The target surface covered here combines exposed hydrophobic side chains on helices with acidic residues on the neighbouring loops and strand. It belongs to a PocR domain-containing protein from Thermodesulfobacteriota, and the binder is an 80-residue minibinder with two helices.

Target sequence: MELVDLCSLETWAALEKDIHDRSGLNPAVFNVDGIRVNPNPLWPNRLCPEIKANPKGQAFICATAHMNLANTARQQRQAVIEECDAGMVKLVVPIFFEGTFLGAAGGCGLLLGDGEVETFLVAKITEMPEEKIERLSEAIPSISEQKAQALADFIQERIEGIVANYKARH

Starting binder: KRRRKRRRKRRNKRRKKRKKKRRLRKRAIILLKKIIKLEEQLEQQDDDGGMPEEELEQSKEEFELYVELLKDLLELLKKQ

Backbone model:
């Protein structure tokens, strides 16, 4: 069973839109391989697109954060909210069907609470000048820990609804 | 009025420096925790392989990257 068997891509896209509208996060639904089911990011800042376009930034910041948080969420069977190595929030809610992990829904790209961009780490990993990173980091919005948790609860509830609808049809 | 503004500027500069140093120390602790977690994962490999080859190689690169980053960060803190 894969995510598209559970519901349509349009249903996942609706969840992604709701995540963004409620939070400002760059939303995503990822399969078990960490690949977005709808490859249409909604960047809330100027820094993350530059990191993701950088091969080392994609590999060692973005993909690493997703792999680590998705594995933790899978093992704990609950949402995980942490910071990536760039200092940006990563929110991951695992998707299960009858005990089988199918992927995760969530978002990234805001600062968590009083968090800050990790200019040092980004510079070392991507080889971007710190001055450029600081410029790209201007005016990045934040999300409170309470709002991030409320969003995780919303996502979990939506996933449970999607699963329930599938079971009612099959 | 001029003395107050100058004293206020000096206090703000010292506060920014303390905040930066605290942030760097906090990041060093986070890097160390990541290194320990990766070392534990890599140590659990056996000869028949616990991870796929590609994932194992990526974990080794990540470990070496974090060690290098921590070394550089500690040297930066030493200069502060």
């Amino acid at each position: 069973m894969e995510l598209v068997d559970l519901c349509s891509l349009e249903t996942w896209a609706a969840l992604e839109k709701d995540i963004h509208d409620r939070s400002g996060l760059n939303p995503a639904v990822f399969n078990v391989d960490g690949i977005r089911v709808n490859p249409n990011p909604l960047w809330p800042n100027r820094l993350c697109p530059e990191i993701k376009a950088n091969p080392k930034g994609q590999a060692f910041i973005c993909a690493t954060a997703h792999m680590n948080l998705a594995n933790t969420a899978r093992q704990q069977r609950q949402a995980v909210i942490e910071e990536c190595d760039a200092g940006m929030v990563k929110l991951v809610v695992p998707i299960f069907f009858e005990g089988t992990f199918l992927g995760a829904a969530g978002g990234c790209g805001l600062l968590l609470g009083d968090g800050e961009v990790e200019t040092f780490l980004v510079a070392k990993i991507t080889e971007m000048p710190e001055e450029k990173i600081e410029r790209l980091s201007e005016a990045i919005p934040s999300i409170s820990e309470q709002k991030a948790q409320a969003l995780a609860d919303f996502i979990q509830e939506r996933i449970e609804g999607i699963v329930a609808n599938y079971k009612a049809r099959h | 009025k001029r003395r107050r503004k100058r004293r206020r500027k000096r206090r703000n500069k010292r506060r920014k420096k303390r905040k930066k140093k605290r942030r760097l120390r906090k990041r060093a602790i986070i890097l160390l925790k990541k290194i320990i977690k990766l070392e534990e994962q890599l140590e659990q490999q056996d000869d028949d392989g616990g991870m796929p080859e590609e994932e194992l190689e990526q974990s080794k690169e990540e470990f070496e990257l974090y060690v290098e980053l921590l070394k550089d960060l500690l040297e930066l803190l030493k200069k502060q």

All structures and binding outcomes here are computational estimates, and none has been measured.

At the start, the binder's first helix offers lysines and arginines to the target's D85, E116 and E118. Its second helix lies against the target's F60, F120, L121, K124 and I125. Each candidate is built on the running best and compared with it.

The first candidate makes R27→W and L31→Y in the first helix. R27 pairs with the target's E118 and rests on L121, which L31 only grazes. Together, the substitutions greatly improve predicted binding. W27 lies against the target's D85, E118 and L121 and hydrogen-bonds to E118, while Y31 meets L121 and hydrogen-bonds to D85. These rings probably suit the spot because they can both cover a leucine and donate hydrogen bonds to acids. This becomes the running best.

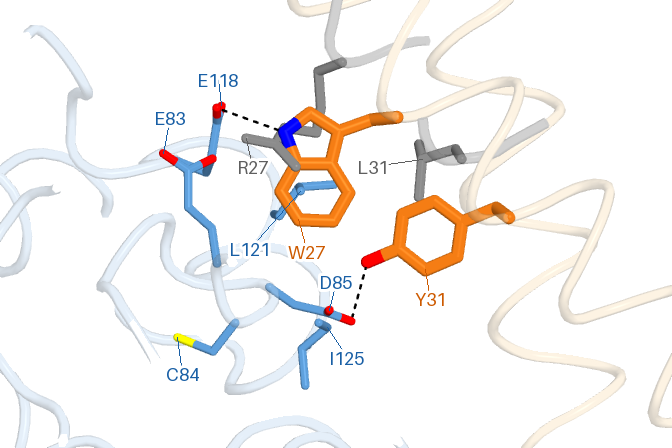
R27→W and L31→Y near the target's D85, E118 and L121, with old side chains gray, new ones orange and target residues blue. Here and below, any dashes link polar atoms that lie close in one sampled model; only those that persist from model to model count as bonds in the text.

Next come K37→A, Y66→F and E68→Q. Y66 brushes the target's T64, and the other two have no lasting contact. The variant shows reduced binding in the prediction and is dropped. None of the new residues engages the target, and binder E61 loses touch with the target's F60, but the cause is unclear.

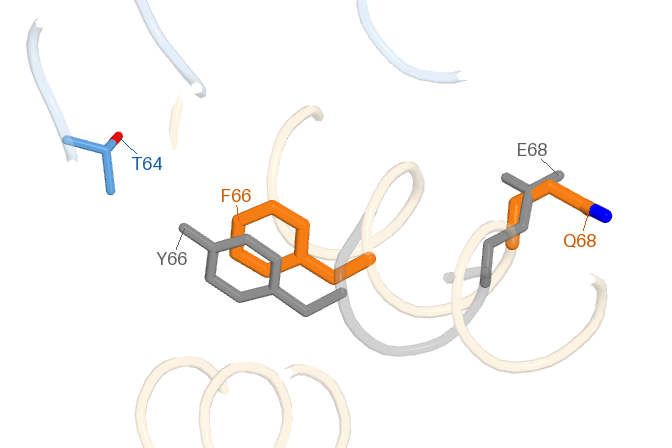
Y66→F and E68→Q, with the target's T64.

R23→H, K26→R and Y66→W alter both helices. R23 forms salt bridges with the target's E116 and E118, K26 forms one with E83, and Y66 skims T64. Following these substitutions, the modelled complex shows severely impaired binding, with no reliable placement of the binder. Histidine, shorter and mostly neutral, may be a poor stand-in for arginine among acids.

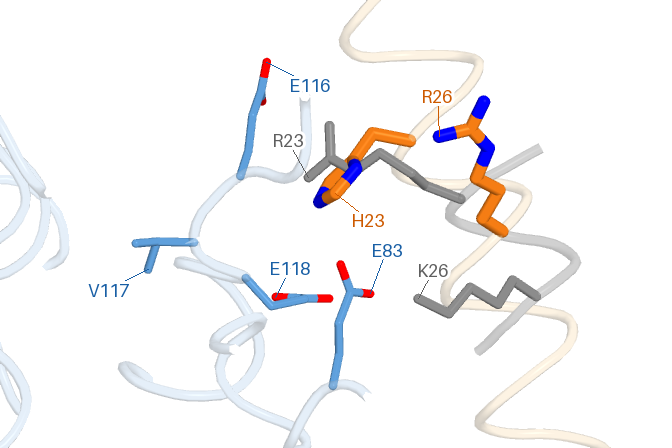
R23→H and K26→R near the target's E83, E116 and E118.

In the second helix, L65→M, Y66→F and L69→R replace the light touch on the target's T64 and the leucines covering F60, K124 and I125. The short version: likely much worse binding. The model cannot settle on a complex. Arginine is a plausible culprit, since it brings positive charge to a greasy patch beside the target's K124.

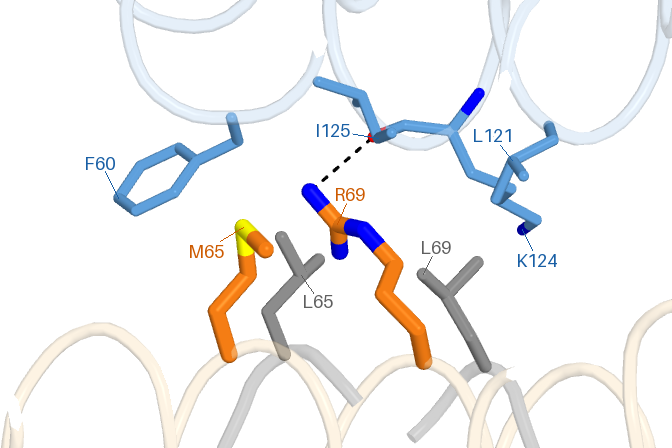
L69→R and L65→M near the target's F60, K124 and I125.

Another candidate combines K16→R, Q58→L and E68→Q. Of the old residues, only Q58 reaches the target, faintly, at F60. Incorporating these substitutions is expected to leave affinity about the same. None of the replacements makes a steady contact, which may explain the indifference, and the running best stays.

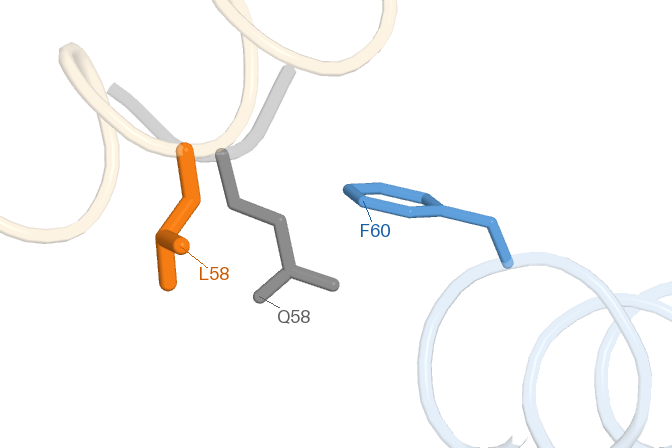
Q58→L beside the target's F60.

Y31→R and L65→F change the tyrosine on the target's D85 and L121 and the leucine on F60 and I125. The pair sharply weakens predicted binding, leaving the binder's position uncertain. Arginine could in principle pair with D85 but may cover L121 poorly, and phenylalanine may crowd its neighbours.

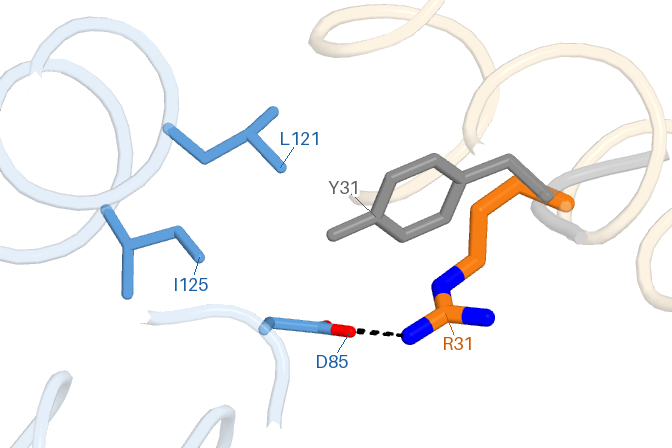
Y31→R near the target's D85, L121 and I125.

R23→E, K34→Y and L76→V come next. R23 pairs with the target's E116 and E118, K34 pairs with D85, and L76 leans on F120. The variant shows greatly reduced binding in the model, with no dependable arrangement. A glutamate facing other glutamates would be repelled, though the accompanying substitutions may also contribute.

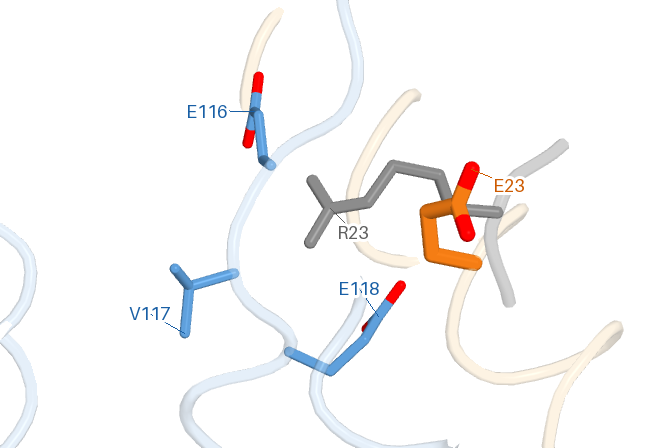
R23→E near the target's E116 and E118.

K19→Y and K26→H exchange first-helix lysines. K19 hydrogen-bonds to the backbone of the target's D114 and pairs with E116, while K26 pairs with E83. Following the exchange, the complex is predicted to bind far more weakly. Y19 only grazes E116, and H26 holds no contact. The lost salt bridges suggest that this acidic edge favors long, positive side chains.

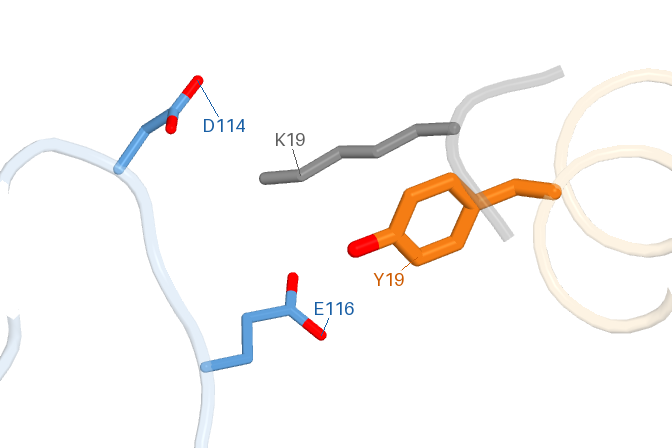
K19→Y near the target's D114 and E116.

Y31→R appears again, now with L69→A. Y31 sits on the target's D85 and L121, and L69 on K124 and I125. The short version for this pair: likely much worse binding. No trustworthy complex emerges. Alanine probably leaves a gap over I125, and arginine again removes the ring from L121, though neither is tested alone.

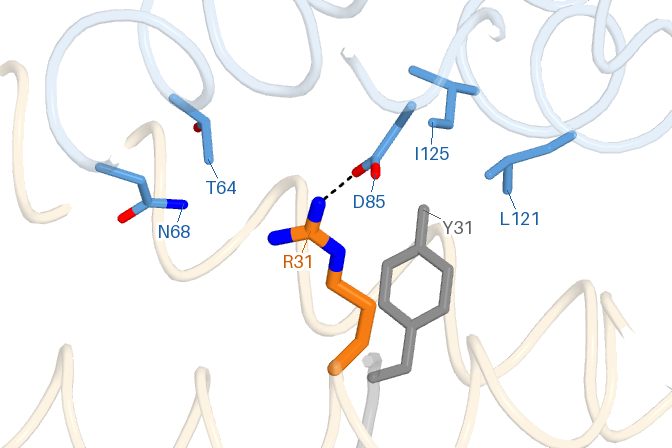
Y31→R with the target's T64, N68, D85, L121 and I125.

E61→D and D72→P act on the second helix, where E61 rests on the target's F60 and D72 touches F120 and pairs with K124. Incorporating both is expected to reduce affinity greatly. The shorter D61 no longer reaches F60, and P72 keeps F120 but loses the salt bridge. Binder K34 also parts from the target's D85. Proline lacks a backbone NH and may distort the helix.

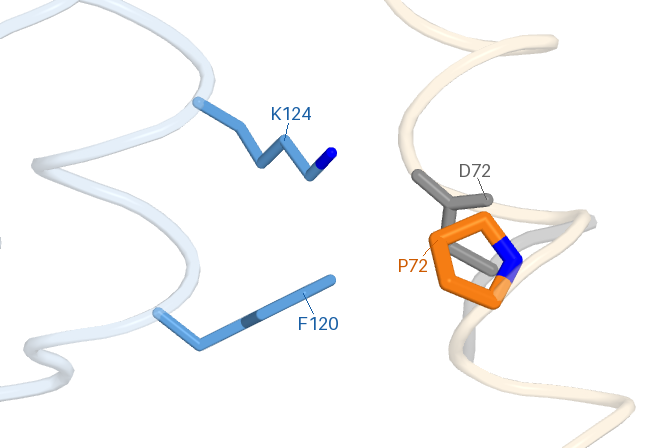
D72→P beside the target's F120 and K124.

The next set is I30→K, K34→D and L69→I. I30 has no steady partner, K34 pairs with the target's D85, and L69 covers K124 and I125. The combination improves predicted binding. K30 takes over the D85 salt bridge, D34 lightly touches the target's N68, and I69 keeps the leucine's contacts. Binder Q58 also settles against the target's F60. The positive charge may be better placed one turn earlier, although no substitution can be credited individually. All three enter the running best.

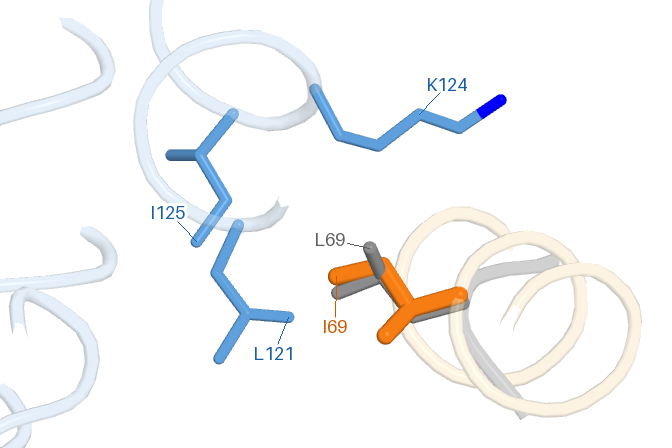
L69→I near the target's L121, K124 and I125.

K19→R, R23→Y and L73→K replace residues that meet the target's D114 and E116, its E118, and its F120, respectively. This variant shows much weaker computed binding, and its placement is unresolved. Losing the charge at 23 and putting a charge against the F120 ring are both plausible reasons.

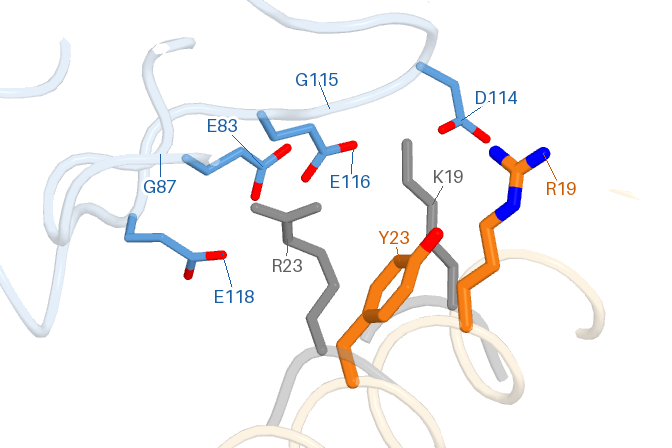
R23→Y and K19→R, laid onto the earlier design's pose, near the target's D114, E116 and E118.

Then come W27→H, Q58→V and L76→F. W27 spans the target's D85, E118 and L121, Q58 touches F60, and L76 touches F120. Following these substitutions, predicted binding is badly impaired, and the model finds no convincing fit. Histidine may be too small to fill the tryptophan's place, but the other changes cannot be cleared.

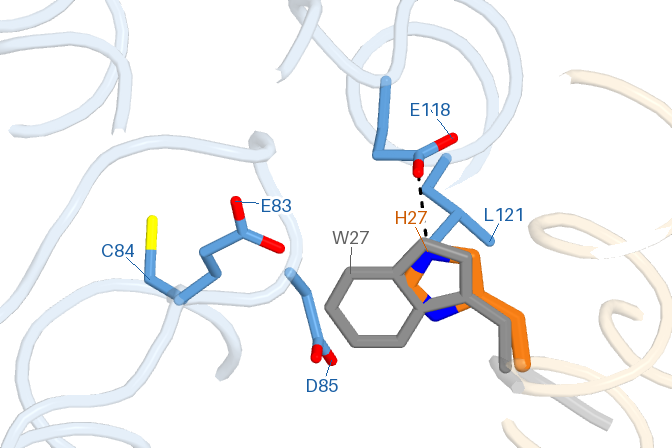
W27→H near the target's D85, E118 and L121.

In K9→S, I29→G and E62→Q, the one old residue with a steady contact is E62, on the target's F60. The short version: likely better binding. Q62 stays on F60 and adds a hydrogen bond to the target's T64, while S9 and G29 make no lasting contact. Binder D34 now hydrogen-bonds to the target's N68, and Y66 rests on F60 and hydrogen-bonds to its backbone. A neutral amide may suit this uncharged patch better than an acid, though the distant substitutions could matter too. This is the new running best.

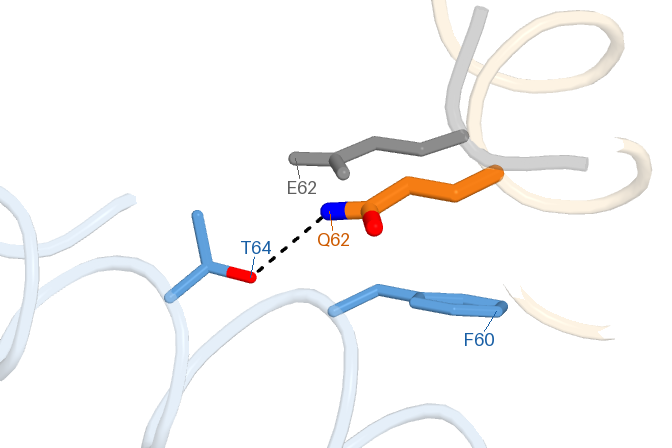
E62→Q beside the target's F60 and T64.

Y66→F and D72→E follow. Y66 holds the target's F60 by ring and hydroxyl, and D72 meets F120 and K124. Incorporating the pair is not expected to alter affinity appreciably. F66 keeps the packing without the hydrogen bond, and E72 keeps the salt bridge while also leaning on K124. The hydroxyl seems dispensable in this setting, and the running best stands.

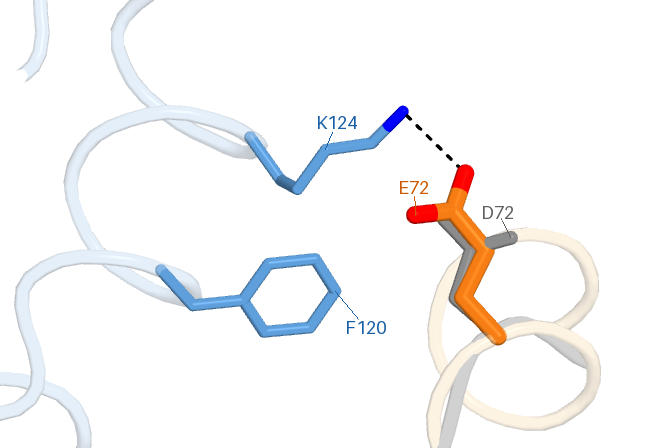
D72→E with the target's F120 and K124.

D72→E is also tried with K16→R and the loop substitution P52→D. D72 meets the target's F120 and K124, while K16 and P52 lack steady contacts. The set has essentially no effect on predicted binding and is not kept. R16 and D52 remain unengaged, and E72 preserves the charge pairing.

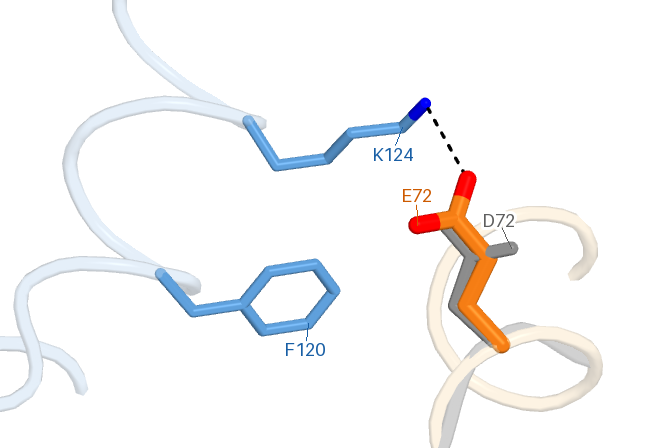
D72→E near the target's F120 and K124.

K16→R, E57→A and D72→E make up another candidate, and again only D72 holds the target, at F120 and K124. The variant shows about the same computed binding and is set aside. R16 and A57 find no partner, while E72 still pairs with K124, suggesting that either acid serves.

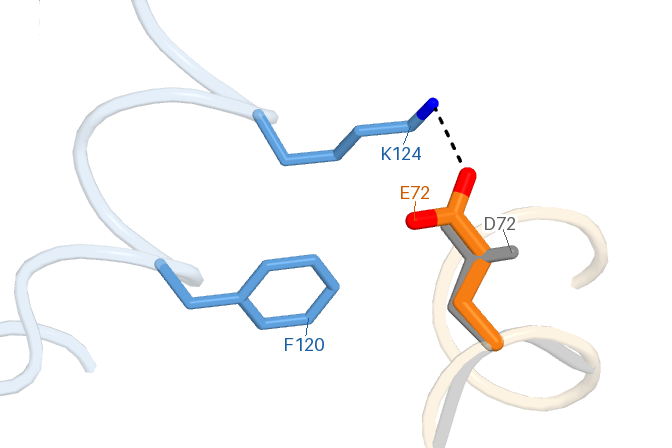
D72→E alongside the target's F120 and K124.

The best design overall carries K9→S, R27→W, I29→G, I30→K, L31→Y, K34→D, E62→Q and L69→I. It is predicted to bind far better than the start, with a confidently modelled interface.

Final binder: KRRRKRRRSRRNKRRKKRKKKRRLRKWAGKYLKDIIKLEEQLEQQDDDGGMPEEELEQSKEQFELYVEILKDLLELLKKQ

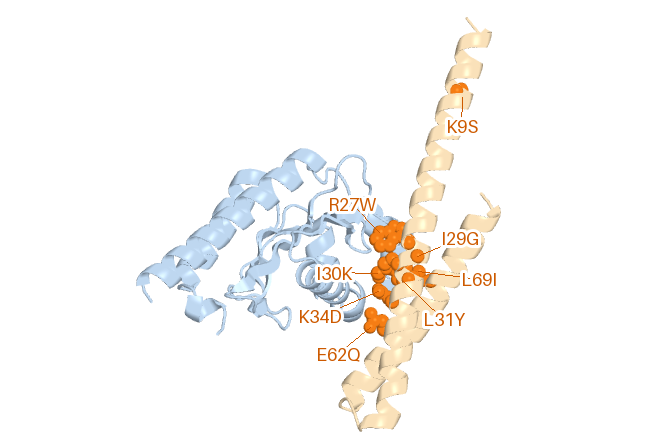
The final complex, with the target pale blue, the binder pale orange and side chains that differ from the start as orange spheres.

On the binder's first helix, the predictions favor positive side chains at 19, 23, 26 and 30, facing the target's D114, E118, E83 and D85. They also favor hydrogen-bonding aromatics at 27 and 31 over the target's L121 and its neighbouring acids, with aspartate at 34 reaching N68.

On the second helix, they favor branched hydrophobic residues at 65 and 69 over the target's I125, and an acid at 72 for K124. The target's F60 is best served by the side chains at 58, 61 and 65, glutamine at 62, and tyrosine or phenylalanine at 66. Since the substitutions come in groups, the warnings are inferences: avoid removing positive charge at 19, 23 or 26, shrinking 27 or 69, putting positive charge at 31, 69 or 73, and placing proline in the second helix.